# Reshaping an antibody Fv against ribosomal protein uL29

The surface this antibody covers is mostly helical, mixing charged side chains with leucines and phenylalanines, and extends into neighbouring loops. It belongs to the large ribosomal subunit protein uL29 from Cyanophyceae. All structures and binding changes here come from computation, not experiment.

Target: MALSKMADLKNLSVDEIDAKVQELKKELFDLRFQKATKETIQPHRFKHIRHEIAQLLTLKQQQS

Starting Fv: VH: EVQLQQSGPELVKPGASVKISCKASGYNIILSSMNWVKQSHGKSLEWIGDILPLSDYTSYNQKFKARATLTVDKSSSTAYMELRSLTSEDSAVYYCVKASLGGGPGFWFAVWGTGTTVTVSS VL: DIVMTQSPASLAVSLGQRATISCRASKSVLLPSGNQLHWYQQKPGQPPKLLIYLASNLESGVPVRFSGSGSGTDFTLNIHPVEEEDVATYYCQHSYFDPYTFGSGTKLEIK

Numbering is sequential along each chain. Binder residues carry HC (heavy chain) or LC (light chain); unprefixed residues are the target's. Each candidate is made from, and compared with, the parent, the best design so far.

## HC L31H, HC Y57R and LC S33G

Is this candidate a predicted improvement or regression in binding?

Result: Neither; it performs on par, in a different pose. In CDR-H1, HC His31 leaves Leu12, Glu16 and Lys20 for Asp15 and Ala19. In CDR-H2, HC Arg57 trades packing on His44 and His48 for a Glu27 salt bridge. In CDR-L1, LC Gly33 loses the hydrogen bonds to Asp30. Gains may offset losses.

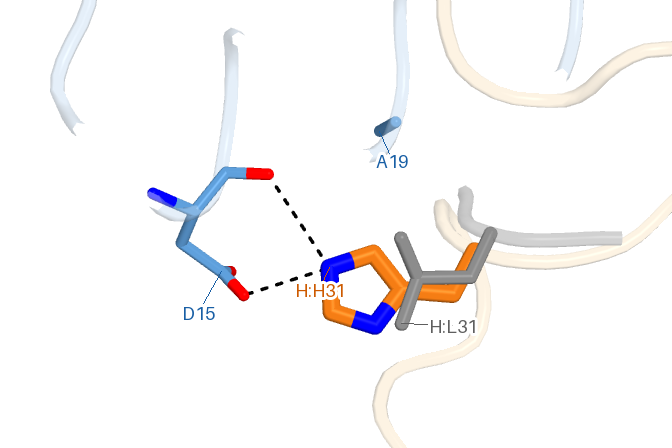
HC L31H near Asp15 and Ala19, old binder overlaid on the new pose, with the old side chain gray, the new orange and target residues blue. Dashes in these pictures mark polar contacts in a single prediction; the text follows the consensus of the predictions, so the two can differ.

## HC L31R, LC L31N and LC D98E

Good or bad for predicted binding?

Result: Very bad, and no reliable pose emerges. In the parent, HC Leu31 rests against Leu12, Glu16 and Lys20, and LC Leu31 against Asp30, Phe33 and Gln34, while LC Asp98 in CDR-L3 grazes Gln42. Making both leucines polar plausibly costs too much packing.

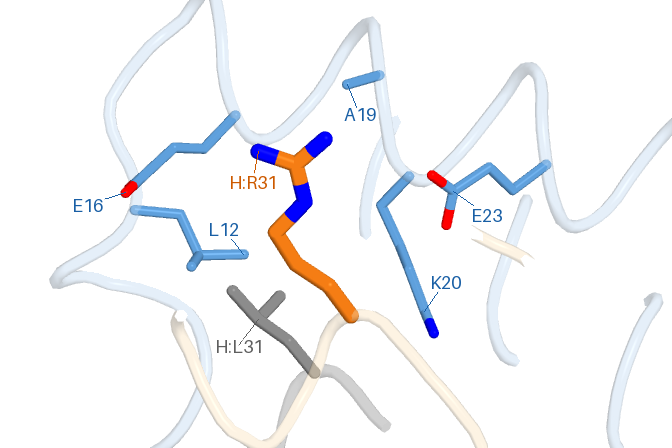
HC L31R with Leu12, Glu16, Lys20 and Glu23.

## HC L52S

Is this substitution predicted to be affinity-enhancing, affinity-reducing or affinity-neutral?

Result: Affinity-enhancing. HC Leu52, in CDR-H2, only brushes Arg45 and Glu52, whereas serine hydrogen-bonds to Glu52. LC Asp98 also gains a salt bridge with Arg45. A small hydroxyl seems to suit this charged spot, and the candidate becomes the parent.

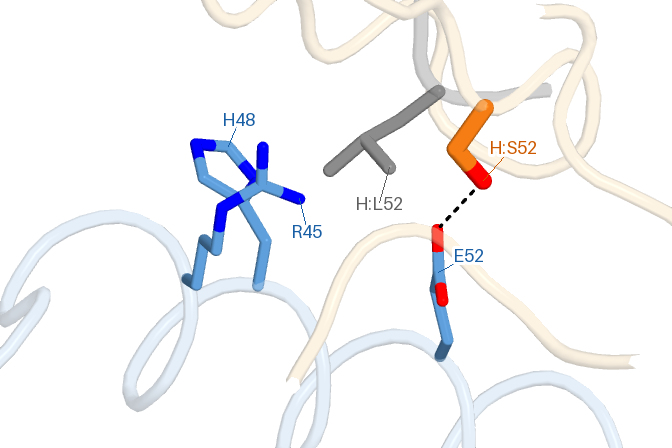
HC L52S with Arg45, His48 and Glu52.

## HC S52Y, HC G103L and HC G104Y

In what direction, if any, would these substitutions move predicted binding?

Result: Downward. HC Tyr52 packs against Glu52 but hydrogen-bonds to Glu27 instead. The CDR-H3 replacements shift from grazing Glu27 to contacting Lys26, and framework HC Lys74 loses its Asp8 salt bridge. The added bulk may fit poorly.

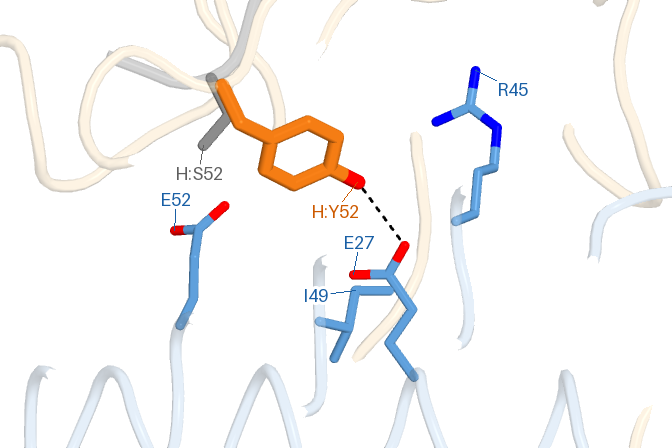
HC S52Y with Glu27, Arg45, Ile49 and Glu52.

## LC L30W and LC S33P

What happens to modelled binding?

Result: It likely falls sharply, with no dependable pose. Proline lacks the hydroxyl and backbone NH that let LC Ser33 bond to Asp30. Tryptophan may also crowd CDR-L1, where LC Leu30 only skims Phe33.

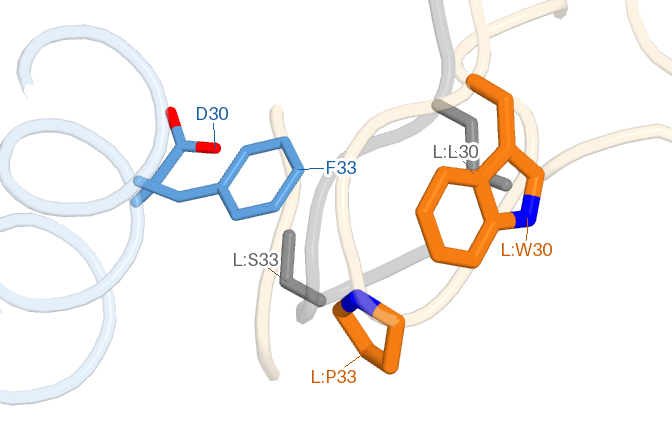
LC S33P and LC L30W with Asp30 and Phe33.

## HC Y57L, LC Q36K and LC D98E

With these substitutions, is binding predicted to drop?

Result: No, it is predicted to rise. HC Leu57 keeps His48 and exchanges His44 and Arg45 for His51. In CDR-L1, LC Lys36 turns a glancing contact with Asp30 into a salt bridge. The longer LC Glu98 keeps the Arg45 bridge and adds hydrogen bonds to Gln42 and His44. Charge pairing probably helps, though no substitution is isolated. All three carry forward.

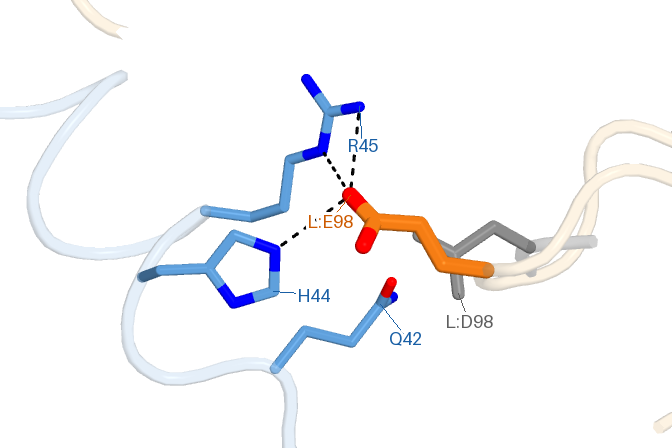
LC D98E with Gln42, His44 and Arg45.

## LC F97N

Does the modelled binding improve or regress?

Result: Neither. Asparagine sits against Thr40 as phenylalanine does, so this CDR-L3 position seems not to need a ring. The parent stays.

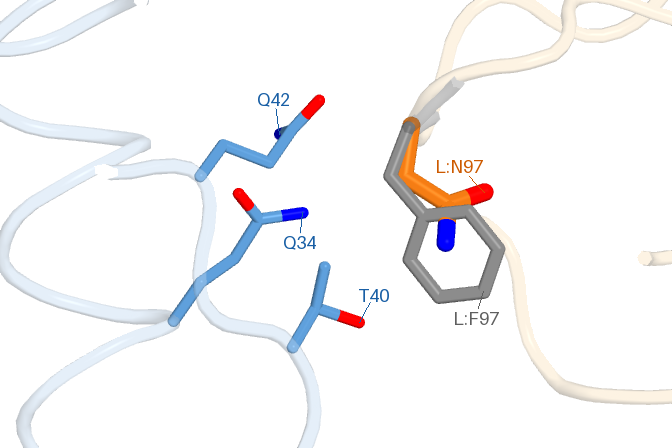
LC F97N with Gln34, Thr40 and Gln42.

## HC N28D, HC L31G and HC G103E

Are these substitutions expected to be good or bad for binding?

Result: Very bad; the model finds no convincing pose. Glycine removes HC Leu31's packing on Leu12 and Glu16, and HC Asn28, also against Leu12, becomes charged. HC Glu103 puts an acid near Glu27. Lost packing and repulsion could both contribute.

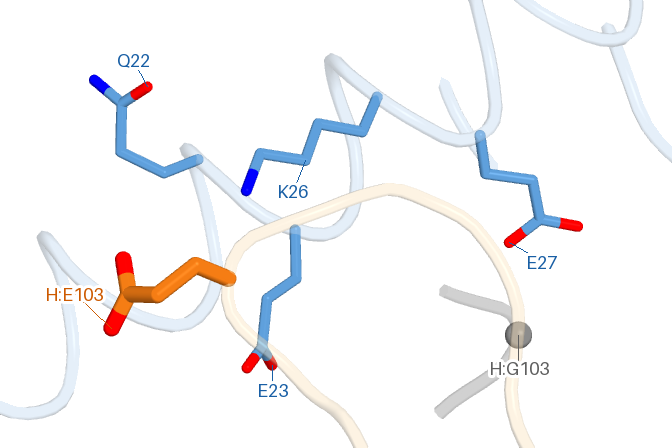
HC G103E overlaid on the earlier pose, with Gln22, Glu23, Lys26 and Glu27.

## HC S52G, HC S59Q and LC L31G

Which is predicted: enhanced, reduced or unchanged affinity?

Result: Greatly reduced. HC Gly52 loses the Glu52 hydrogen bond, and LC Gly31 keeps only a faint touch on Phe33. HC Gln59 in CDR-H2, like the serine before it, makes little contact. HC Asp50 also loses its Arg45 salt bridge. The glycines probably strip away useful side chains.

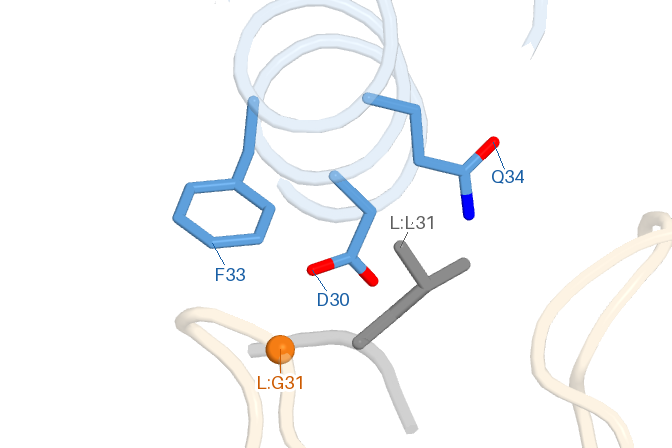
LC L31G with Asp30, Phe33 and Gln34.

## HC S55A, HC L101E and HC G102S

Which way, if any, does predicted binding move?

Result: Downward. In CDR-H2, HC Ala55 lacks the hydroxyl that bonds to Glu52, and HC Ser52 loses its bond there too. In CDR-H3, HC Glu101 gives up leucine's packing on Glu23, possibly through repulsion, while HC Ser102 remains peripheral.

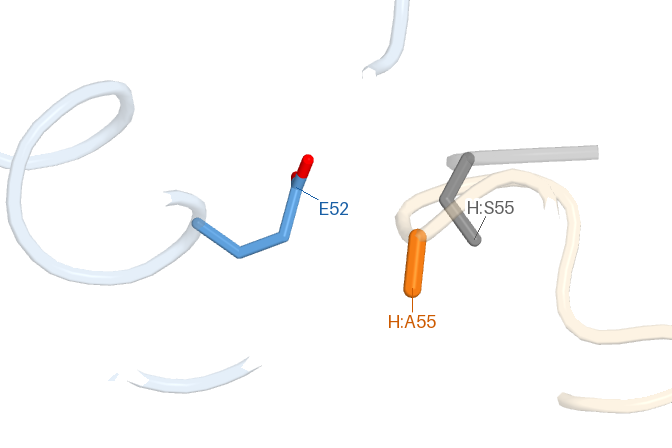
HC S55A with Glu52, old binder overlaid on the new pose.

## HC S100N

What does this substitution do to computed binding?

Result: It likely stays put. Asparagine hydrogen-bonds to Glu23 from a CDR-H3 position that had no stable contact. The bond may merely replace one to water.

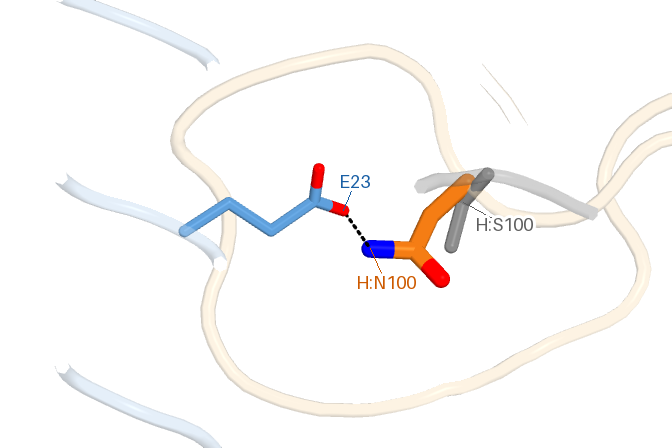
HC S100N with Glu23.

## LC K36Y and LC E98L

Assume both are introduced: is binding predicted to drop?

Result: Yes, steeply. LC Tyr36 reduces the Asp30 salt bridge to a hydrogen bond, and LC Leu98 loses Gln42, His44 and Arg45. The bridge from HC Asp50 to Arg45 goes too. These charge pairs appear important, at least together.

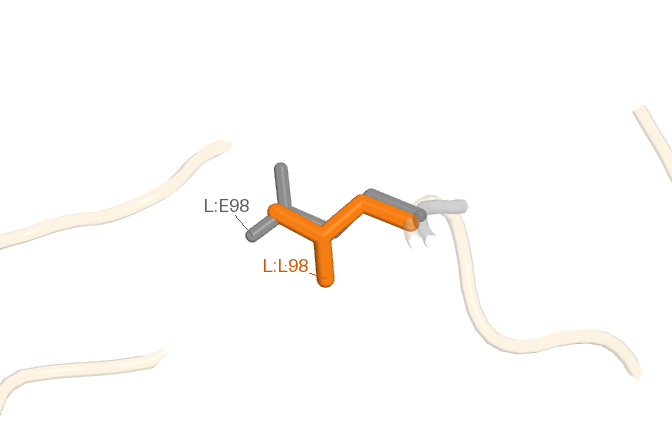
LC E98L, old binder overlaid on the new pose, with no target residue near enough to draw.

## LC S33T and LC Y96V

Is this a predicted improvement on the parent or a regression?

Result: Neither. LC Thr33 preserves the Asp30 hydrogen bonds and adds packing on Lys26. In CDR-L3, LC Val96 gives up Glu39 but keeps the backbone bond to Gln34. The ring may be dispensable, or threonine may compensate.

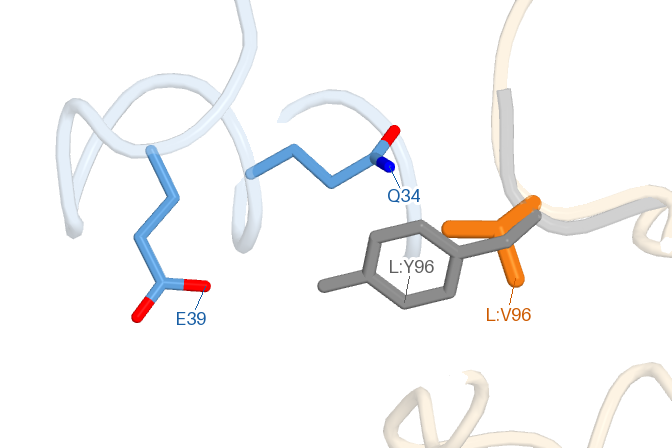
LC Y96V with Gln34 and Glu39.

## HC L31V, HC S52Y and LC Y96T

Good or bad for modelled binding?

Result: Bad. HC Val31 keeps Leu12 and Lys20 but loses Glu16, and LC Thr96 loses Glu39. HC Tyr52 hydrogen-bonds to Arg45 instead of Glu52. Tyrosine here again accompanies a decline, though never on its own.

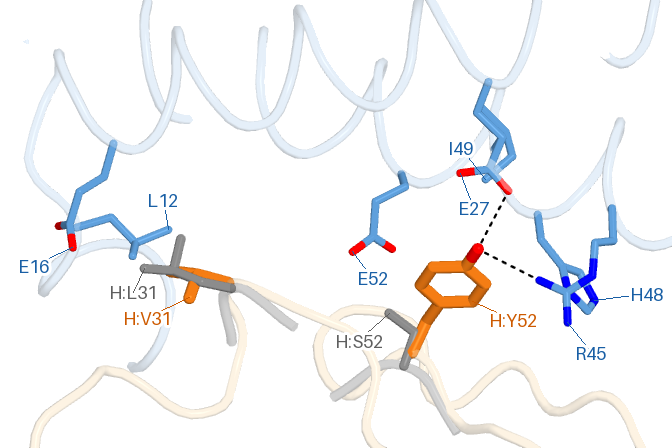
HC L31V and HC S52Y with Leu12, Glu16, Arg45 and Glu52.

## HC I30N, HC S55K and HC G104N

Is the predicted effect affinity-enhancing, affinity-reducing or affinity-neutral?

Result: Affinity-reducing. In CDR-H1, HC Asn30 leaves Leu9 and Leu12 for Asp8. HC Lys55 lies against His51 rather than pairing with Glu52, and HC Asn104 loses glycine's backbone bond to Glu27. The new polar contacts apparently cannot repay these losses.

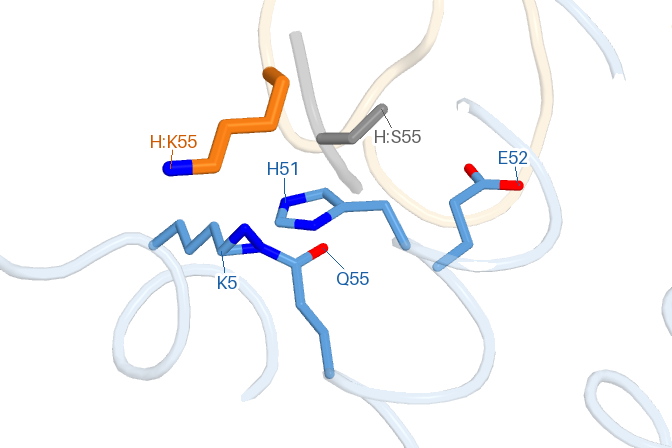
HC S55K with Lys5, His51, Glu52 and Gln55.

## HC N28F, HC S32N and HC L54N

In what direction is binding expected to move?

Result: Downward, and the pose shifts. In CDR-H2, HC Asn54 hydrogen-bonds to Gln55 but gives up leucine's packing on Leu9, Glu52, Gln55 and Leu56, a plausible cause. HC Phe28 moves from Leu12 to Leu9, and HC Asn32 loses a slight contact with Lys20.

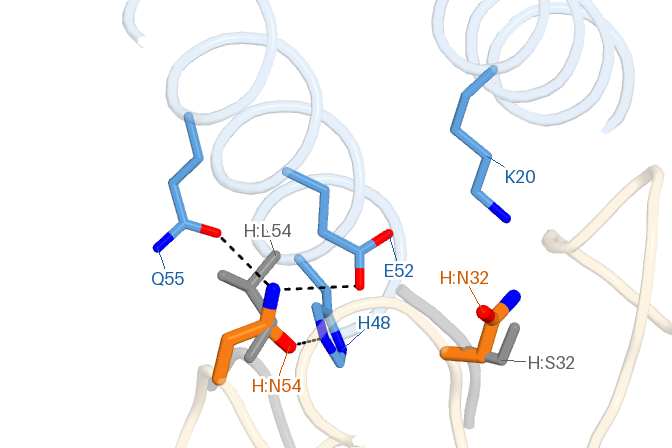
HC L54N and HC S32N with Lys20, His48, Glu52 and Gln55, old binder overlaid on the new pose.

## LC L31T

What happens to predicted binding?

Result: It likely stays put. Threonine gives up packing on Phe33 and Gln34 but hydrogen-bonds to Asp30, which may compensate. Leucine is not the only workable choice here.

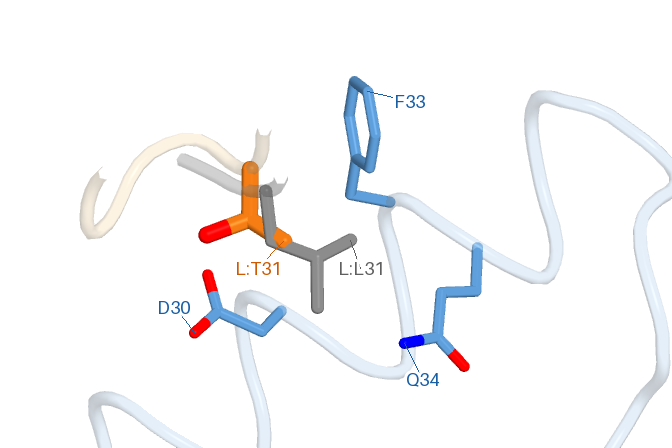
LC L31T with Asp30, Phe33 and Gln34.

## HC I29F and LC F97N

Would this pair lower predicted binding?

Result: No, it is predicted to rise, and both carry forward. LC Asn97 still rests on Thr40. It is neutral alone, which points to HC I29F or the combination. Neither the old nor the new HC residue holds a stable target contact, so direct contacts leave the gain unexplained. Phenylalanine may adjust CDR-H1, where HC Leu31 gains packing on Lys20.

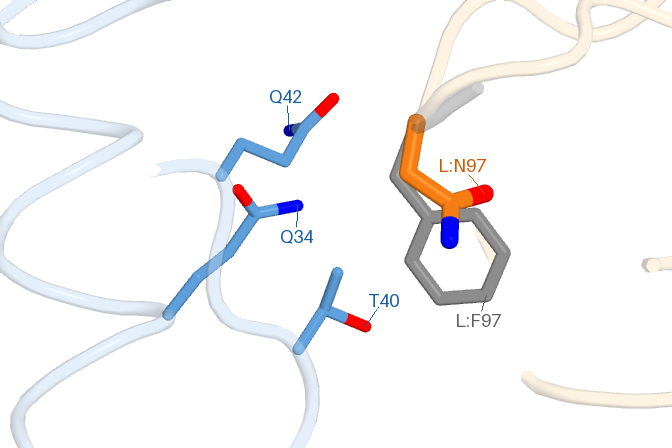
LC F97N with Gln34, Thr40 and Gln42.

## What this target wants from a binder

The best design carries HC I29F, L52S and Y57L with LC Q36K, F97N and D98E. It is predicted to bind far better than the start, with moderate confidence in its interface.

Final Fv: VH: EVQLQQSGPELVKPGASVKISCKASGYNFILSSMNWVKQSHGKSLEWIGDISPLSDLTSYNQKFKARATLTVDKSSSTAYMELRSLTSEDSAVYYCVKASLGGGPGFWFAVWGTGTTVTVSS VL: DIVMTQSPASLAVSLGQRATISCRASKSVLLPSGNKLHWYQQKPGQPPKLLIYLASNLESGVPVRFSGSGSGTDFTLNIHPVEEEDVATYYCQHSYNEPYTFGSGTKLEIK

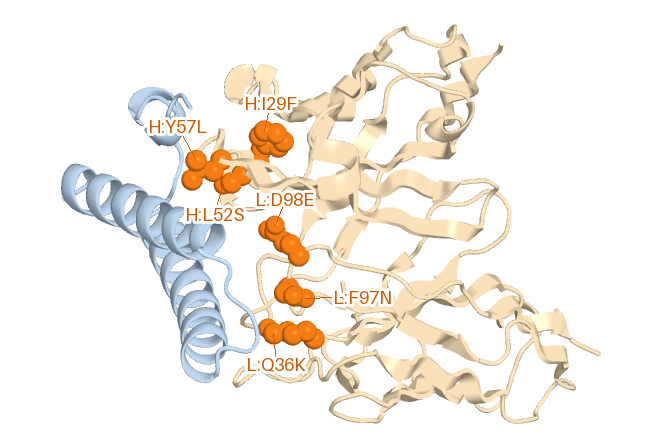
The whole final complex, target pale blue and binder pale orange, with side chains that differ from the start as orange spheres.

The predictions favor nonpolar side chains at HC Ile30, HC Leu31 and HC Leu54, covering Leu9, Leu12 and Leu56, and small hydroxyls at HC Ser52 and HC Ser55 for Glu52. They favor complementary charges: LC Lys36 opposite Asp30, and HC Asp50 and LC Glu98 opposite Arg45. Around Asp30, LC position 33 accepts serine or threonine, and LC position 31 leucine or threonine.

The predictions disfavor glycine in place of the packing leucines, proline at LC position 33, tyrosine at HC position 52, loss of the charge pairs, and acids or added bulk in CDR-H3 near Glu23 and Glu27. Most of these lessons come from grouped substitutions, so they remain inferences.